A surface crowded with carboxylates is a difficult one to bind. Aspartate and glutamate are well solvated, so a binder must repay the cost of displacing their water with well-placed charges and hydrogen bonds, or find nonpolar footholds between them. This was the problem posed by the DUF1450 domain-containing protein from Fervidibacillus.

Target sequence: MNIFSKRKKRKVYVCTNNLNHFYSDEQLEQLEVFAEHQQIDLEEMDCLGHCEECAAQPYVIINRNFIGAASPKQLLEKVTEFVSQRNASKK

The starting design was a helical minibinder of 92 residues: NRLRRRLRRILDEFEDEILRFARIIVNAEEEERKRLTQAFLQRIRRIVQREYGLSDDQARSFMRMVRKEIRRNRERLEEIIRLRKKKKKKNN

A model of the two together, with the target as the first chain:
């Protein structure tokens, strides 16, 4: 990678089964576009230690924080709010 | 994580195809990239499900790996192109 590609991306952990169960193909595409725009490195793992929650709702782990929501769209909104806390200008 | 290693090995077999595709889309606008990428991913998905017997969940996991690799290659190419243009202007 070149010198500009050394920018640190925020790591967000996602569960394989969670992605397979709660996301359509279109929503997975939207997740990848979201990650690109937010400088997020999505790391997919088989088990994040939240197996019961993994079956119940879409969720991610950021800085050891569990963030879950009723839908992938709501989850991305919560992730946006989490990473942009000091910027309260939401429309 | 035997499944993840198997999928990684399969991904390596598509390394050249992924790079060639990244070269096709590197200068495309975002909406064109999205459409072309979706078509590429559907083609690859059909191939890997047929040839490797992946379940639908396994194929979806593999397609996420392919998409991430496409982005990685495209970003690398974008930086190379940008640096080459900057160097060429300074030498003129």
């Amino acid at each position: 990678m070149n010198i500009f590609s050394k920018r640190k991306k925020r790591k967000v952990y996602v569960c394989t089964n969670n992605l397979n169960h709660f996301y359509s193909d279109e929503q997975l595409e939207q997740l990848e576009v979201f990650a690109e725009h937010q400088q997020i490195d999505l790391e997919e793992m088989d088990c994040l230690g939240h197996c019961e929650e993994c079956a119940a709702q879409p969720y991610v782990i950021i800085n050891r924080n569990f963030i879950g929501a009723a839908s992938p769209k709501q989850l991305l909104e919560k992730v946006t709010e989490f990473v942009s806390q000091r910027n309260a200008s939401k429309k | 994580n035997r499944l993840r290693r198997r999928l990684r090995r399969i991904l390596d077999e598509f390394e050249d195809e992924i790079l060639r595709f990244a070269r096709i889309i590197v200068n495309a606008e975002e909406e064109e990239r999205k459409r072309l990428t979706q078509a590429f991913l559907q083609r690859i998905r059909r191939i890997v499900q047929r040839e490797y017997g992946l379940s639908d969940d396994q194929a979806r996991s593999f397609m996420r790996m392919v998409r991430k690799e496409i982005r990685r290659n495209r970003e690398r190419l974008e930086e190379i192109i940008r640096l080459r243009k900057k160097k060429k202007k300074k030498n003129n």

Its second and third helices made most of the contacts, presenting arginine and lysine to target acids such as D25, E36, D41 and E44. All structures and outcomes here were computed, and none was measured. Each variant was compared with its parent, the best design up to that point.

## Variant 1: E30K, D57R, R60G

With E30K, D57R and R60G together, computed binding went down. In the parent, binder E30 on helix 2 hydrogen-bonded to target H37. On helix 3, D57 lay against target N20, while R60 paired with target D25 and hydrogen-bonded to the backbone of Y23. Glycine could supply neither interaction and tends to destabilize helices. However, the variant had no reliable pose, and no single replacement could be blamed.

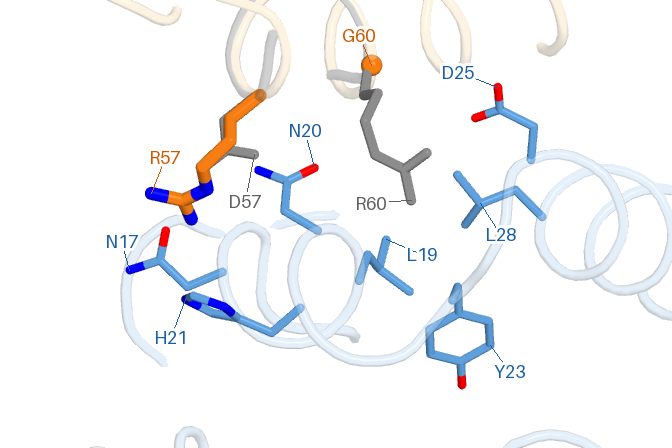
D57R and R60G near target N20, Y23 and D25, with the variant laid onto the parent's pose; old side chains are gray, new ones orange and target residues blue. Only one of the repeated predictions is pictured each time, with dashes for its possible hydrogen bonds; the text counts only contacts that most of the models share.

## Variant 2: K34L

Replacing K34 with leucine was expected to give a much stronger binder. On helix 2, the lysine had rested against target E29 without forming a salt bridge, whereas leucine packed against target V33. Matching a nonpolar side chain to this exposed valine probably outweighed the loss, elsewhere, of the salt bridge from binder R71 to target E32. K34L was carried forward.

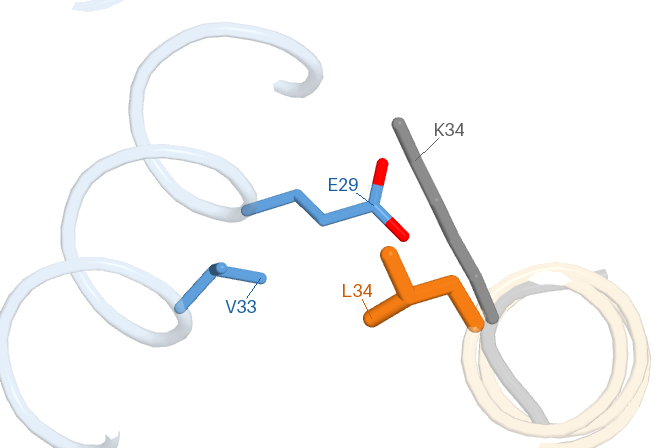
K34L beside target E29 and V33.

## Variant 3: R4F, E30Y, K68F

The combination of R4F, E30Y and K68F scored far below the parent. Binder R4 had paired with target D46, and E30 had hydrogen-bonded to target H37. Binder K68 had bridged to D41 and E43 on a target strand and bonded to the backbone of L42. Aromatic rings were plausibly poor substitutes at these polar contacts, but no dependable complex emerged, and their separate effects were unknown.

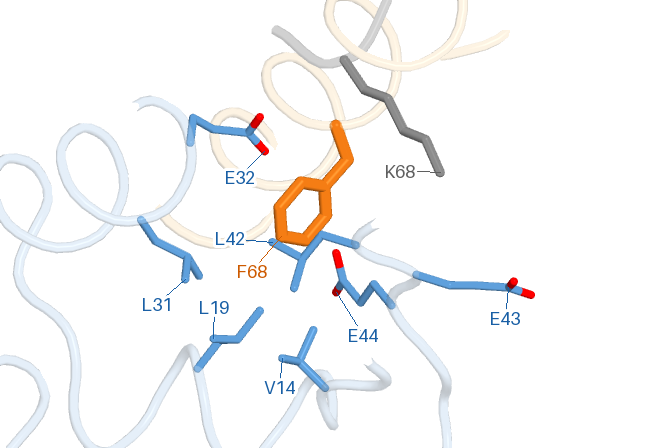
K68F near target L42, E43 and E44.

## Variant 4: F40M

F40M lowered computed binding sharply. Binder F40, on helix 2, had no persistent contact with the target, and the variant could not be placed with confidence. The contacts did not explain this result, although the ring may have supported the binder's own fold.

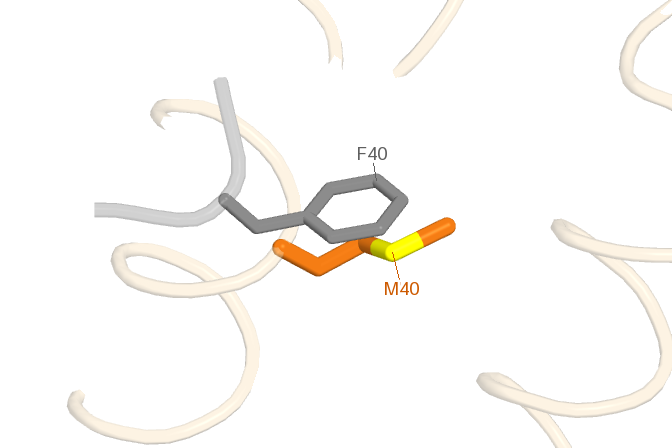
F40M, with no target residue close enough to be drawn.

## Variant 5: R64L

R64L was predicted to be a much weaker binder. From helix 3, R64 had packed against target L19 and L28, hydrogen-bonded to N20 and formed a salt bridge with E44. Arginine can do all of this because it combines a hydrocarbon stem with a charged, hydrogen-bonding tip. Leucine offered only the nonpolar part, which may be why no convincing pose was found.

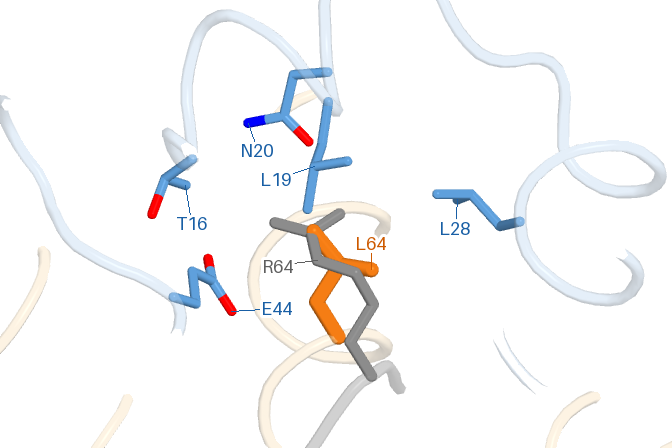
R64L among target L19, N20, L28 and E44.

## Variant 6: R4N

R4N left computed binding about level. The salt bridge from this helix 1 position to target D46 disappeared, and asparagine found no lasting partner, while binder E30 gained packing against target H37. The bridge therefore seemed dispensable, as exposed ion pairs often are. The parent was retained.

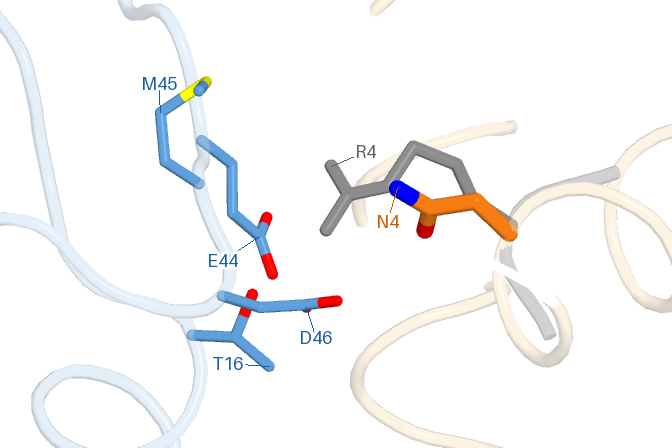
R4N near target E44, M45 and D46.

## Variant 7: L34H

With L34H, the design scored far below its parent. Leucine had packed against target V33, but histidine only grazed it. A flat, polar ring was presumably a poorer match for the valine's methyl groups than a branched aliphatic chain.

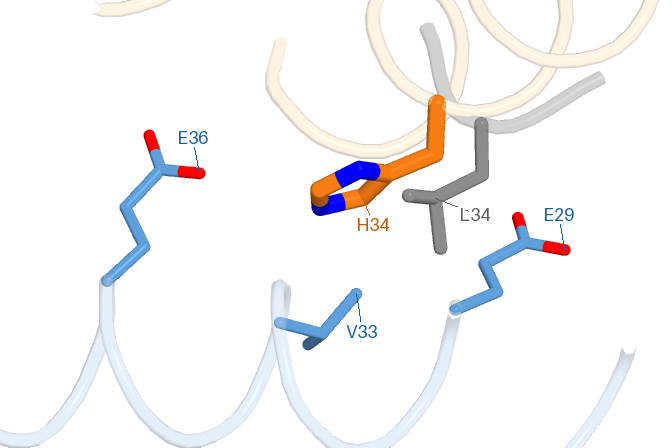
L34H near target E29, V33 and E36.

## Variant 8: R74E

Computed binding fell steeply with R74E. Binder R74, on helix 3, had formed a salt bridge with target E36. Reversing the charge probably turned that attraction into repulsion, though the variant's pose was too uncertain to show it.

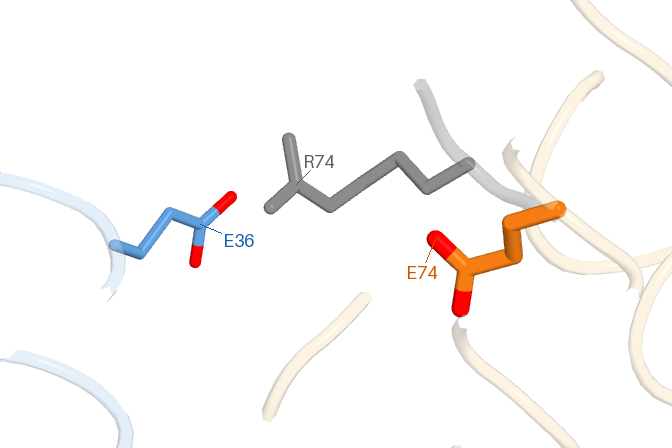
R74E and target E36.

## Variant 9: Q38R

Q38R was expected to be a stronger binder. On helix 2, glutamine had scarcely reached target E29. The longer, positive arginine both lay against E29 and formed a salt bridge with it, and binder L34 gained contact with the same glutamate. Added reach and complementary charge likely accounted for the improvement, and this variant became the parent.

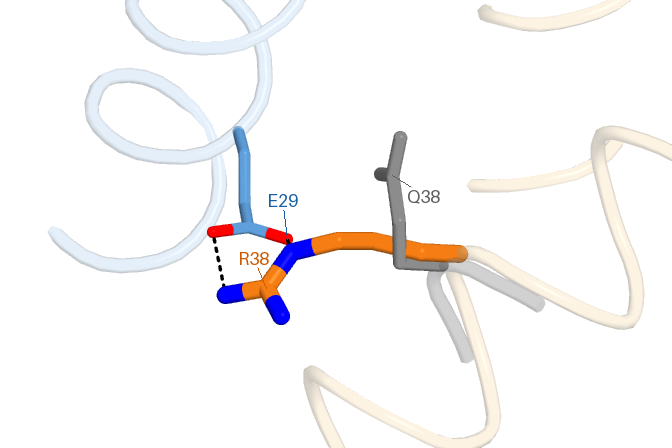
Q38R beside target E29.

## Variant 10: S61Q, R76D, R82E

Together, S61Q, R76D and R82E scored above the parent. All lay on helix 3. Serine at 61 had only brushed target T16, N20 and E44, whereas the longer glutamine packed against T16. Positions 76 and 82 had no sustained target contact before or after, although the acids reduced the binder's large positive charge. The gain could not be assigned to any one replacement, and all three were kept.

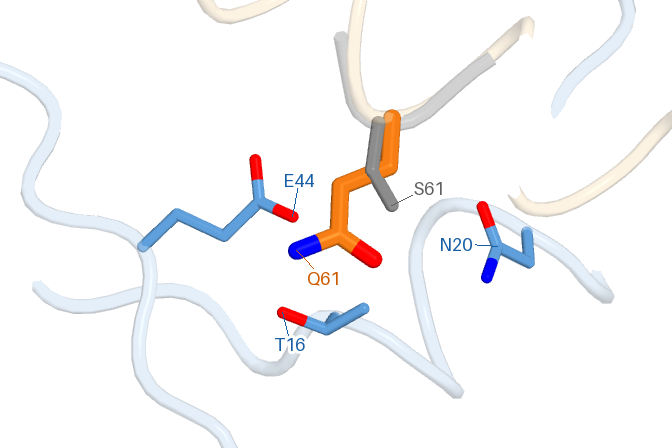
S61Q near target T16, N20 and E44.

## Variant 11: R60H, R64Y, R71Q

R60H, R64Y and R71Q together sent computed binding far down. Binder R60 had paired with target D25 and bonded to the backbone of N20 and Y23, and R64 had spanned target L19, N20, L28 and E44. Binder R71, although close to the positive target K9, was again paired with E32, and it also lay against E36 and bonded to the backbone of I40. Losing so much charge and hydrogen bonding along helix 3 plausibly explained the lack of a trustworthy pose, but the individual costs remained unresolved.

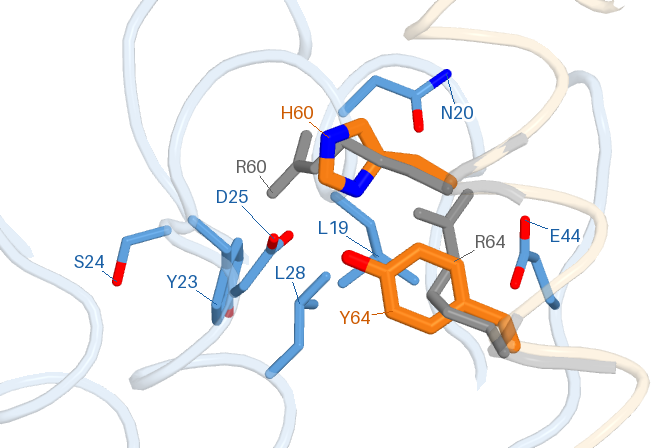
R64Y and R60H near target L19, N20, D25 and E44, with the variant laid onto the parent's pose.

## Variant 12: N1R

N1R scored about the same as the parent and was not adopted. At the binder's N-terminus, asparagine had touched and hydrogen-bonded to target D46, while arginine made only glancing contact. As with R4N, an interaction with D46 appeared to matter little.

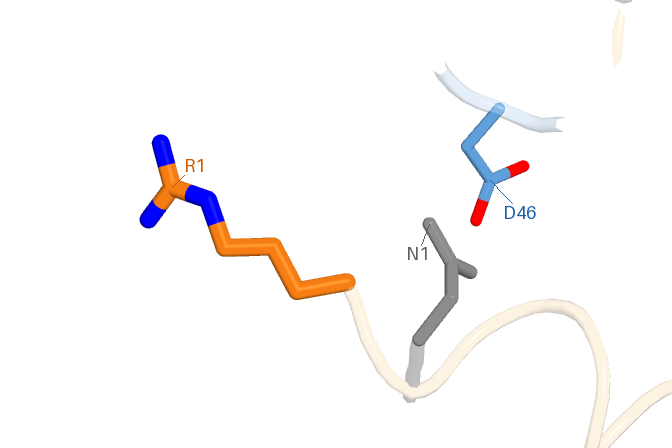
N1R beside target D46.

## Variant 13: R38G, R45I, R64K

The variant carrying R38G, R45I and R64K was expected to bind far more weakly. On helix 2, R38 had paired with target E29 and R45 with target D25, and neither glycine nor isoleucine could form such bridges. Lysine at 64 kept the charge that had met target E44, but lacked arginine's broad hydrogen-bonding group. With no credible pose and simultaneous changes, this did not establish whether lysine alone would serve.

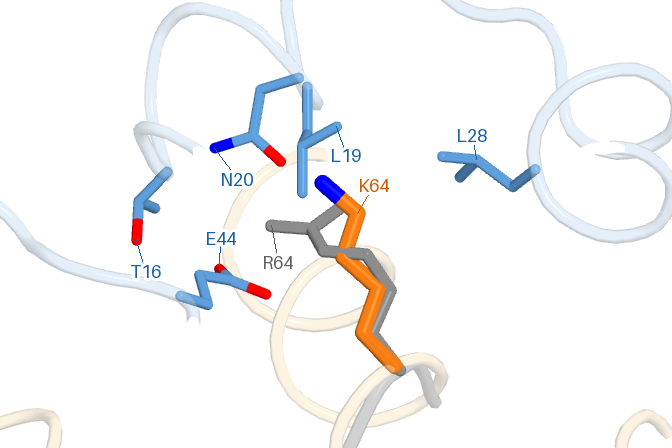
R64K near target L19, N20, L28 and E44, with the variant laid onto the parent's pose.

## Variant 14: E75I

Computed binding went down with E75I. Binder E75, on helix 3, had formed a salt bridge with target K9, which isoleucine hardly contacted. Binder R71 also lost its packing against target E36 and its bond to the I40 backbone, although binder E30 was no longer close to the like charge of E36. The glutamate may have helped by offsetting K9 next to R71.

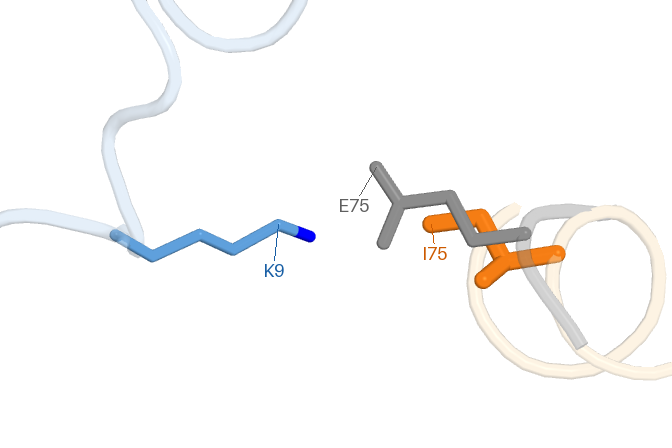
E75I and target K9.

## Variant 15: L83K

L83K made no appreciable difference to computed binding. Neither side chain, late in helix 3, engaged the target consistently, which fitted a position outside the interface. The parent stayed in place.

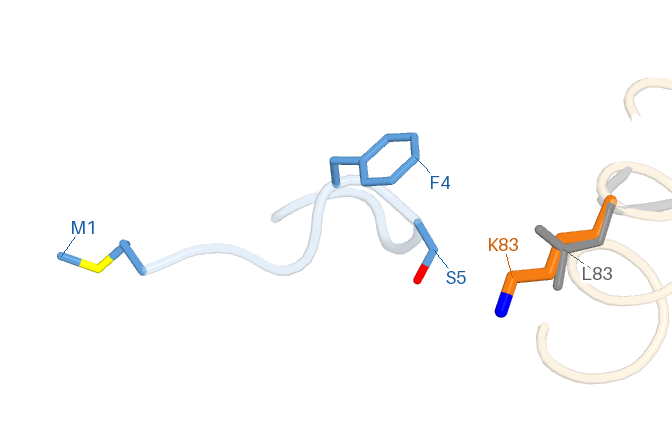
L83K with target M1, F4 and S5.

## Variant 16: L34E

L34E scored far below the parent. Leucine had packed against target E29 and V33. Glutamate still touched V33, but put a negative charge near target E29 and E36. Binder R38 and R67 both lost their packing against E29, while binder E30 ceased to sit near E36. Repulsion probably added to the cost of placing a polar group against valine; lysine, histidine and glutamate had all fared much worse here than leucine.

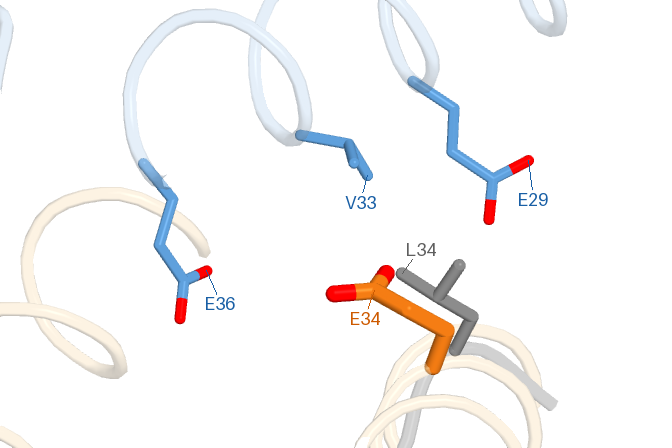
L34E among target E29, V33 and E36.

## The resulting design

The best design carried K34L, Q38R, S61Q, R76D and R82E. It had a confidently predicted interface and was expected to be a much stronger binder than the starting design.

Its sequence was: NRLRRRLRRILDEFEDEILRFARIIVNAEEEERLRLTRAFLQRIRRIVQREYGLSDDQARQFMRMVRKEIRRNREDLEEIIELRKKKKKKNN

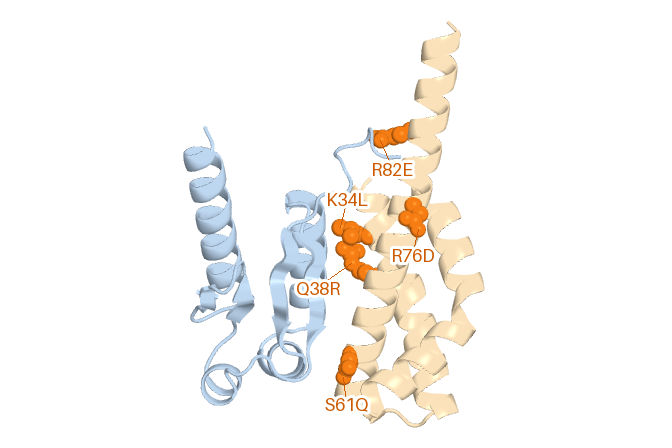
The final complex, with the target in pale blue, the binder in pale orange and side chains that differ from the start as orange spheres.

## What this target wanted

The predictions favored long, positive side chains on helices 2 and 3 facing the target's acids, with leucine at binder position 34 against target V33. Single replacements supported arginine at 38 for target E29, at 74 for E36, and at 64, where it served L19, L28, N20 and E44 together. Target K9 was better met by glutamate at 75 than by isoleucine.

Binder R45 and R60 at target D25, K68 at D41, R71 at E32 and Q61 at T16 completed the main modelled interface, but were changed only in combinations, so their individual worth was less certain. Binder positions 1, 4 and 83 tolerated the single replacements tried.

The predictions argued against polar or charged residues at 34, acids at 34 or 74 facing target glutamates, and trading R64 for a purely nonpolar side chain. They also favored keeping F40, even though it made no lasting contact with the target.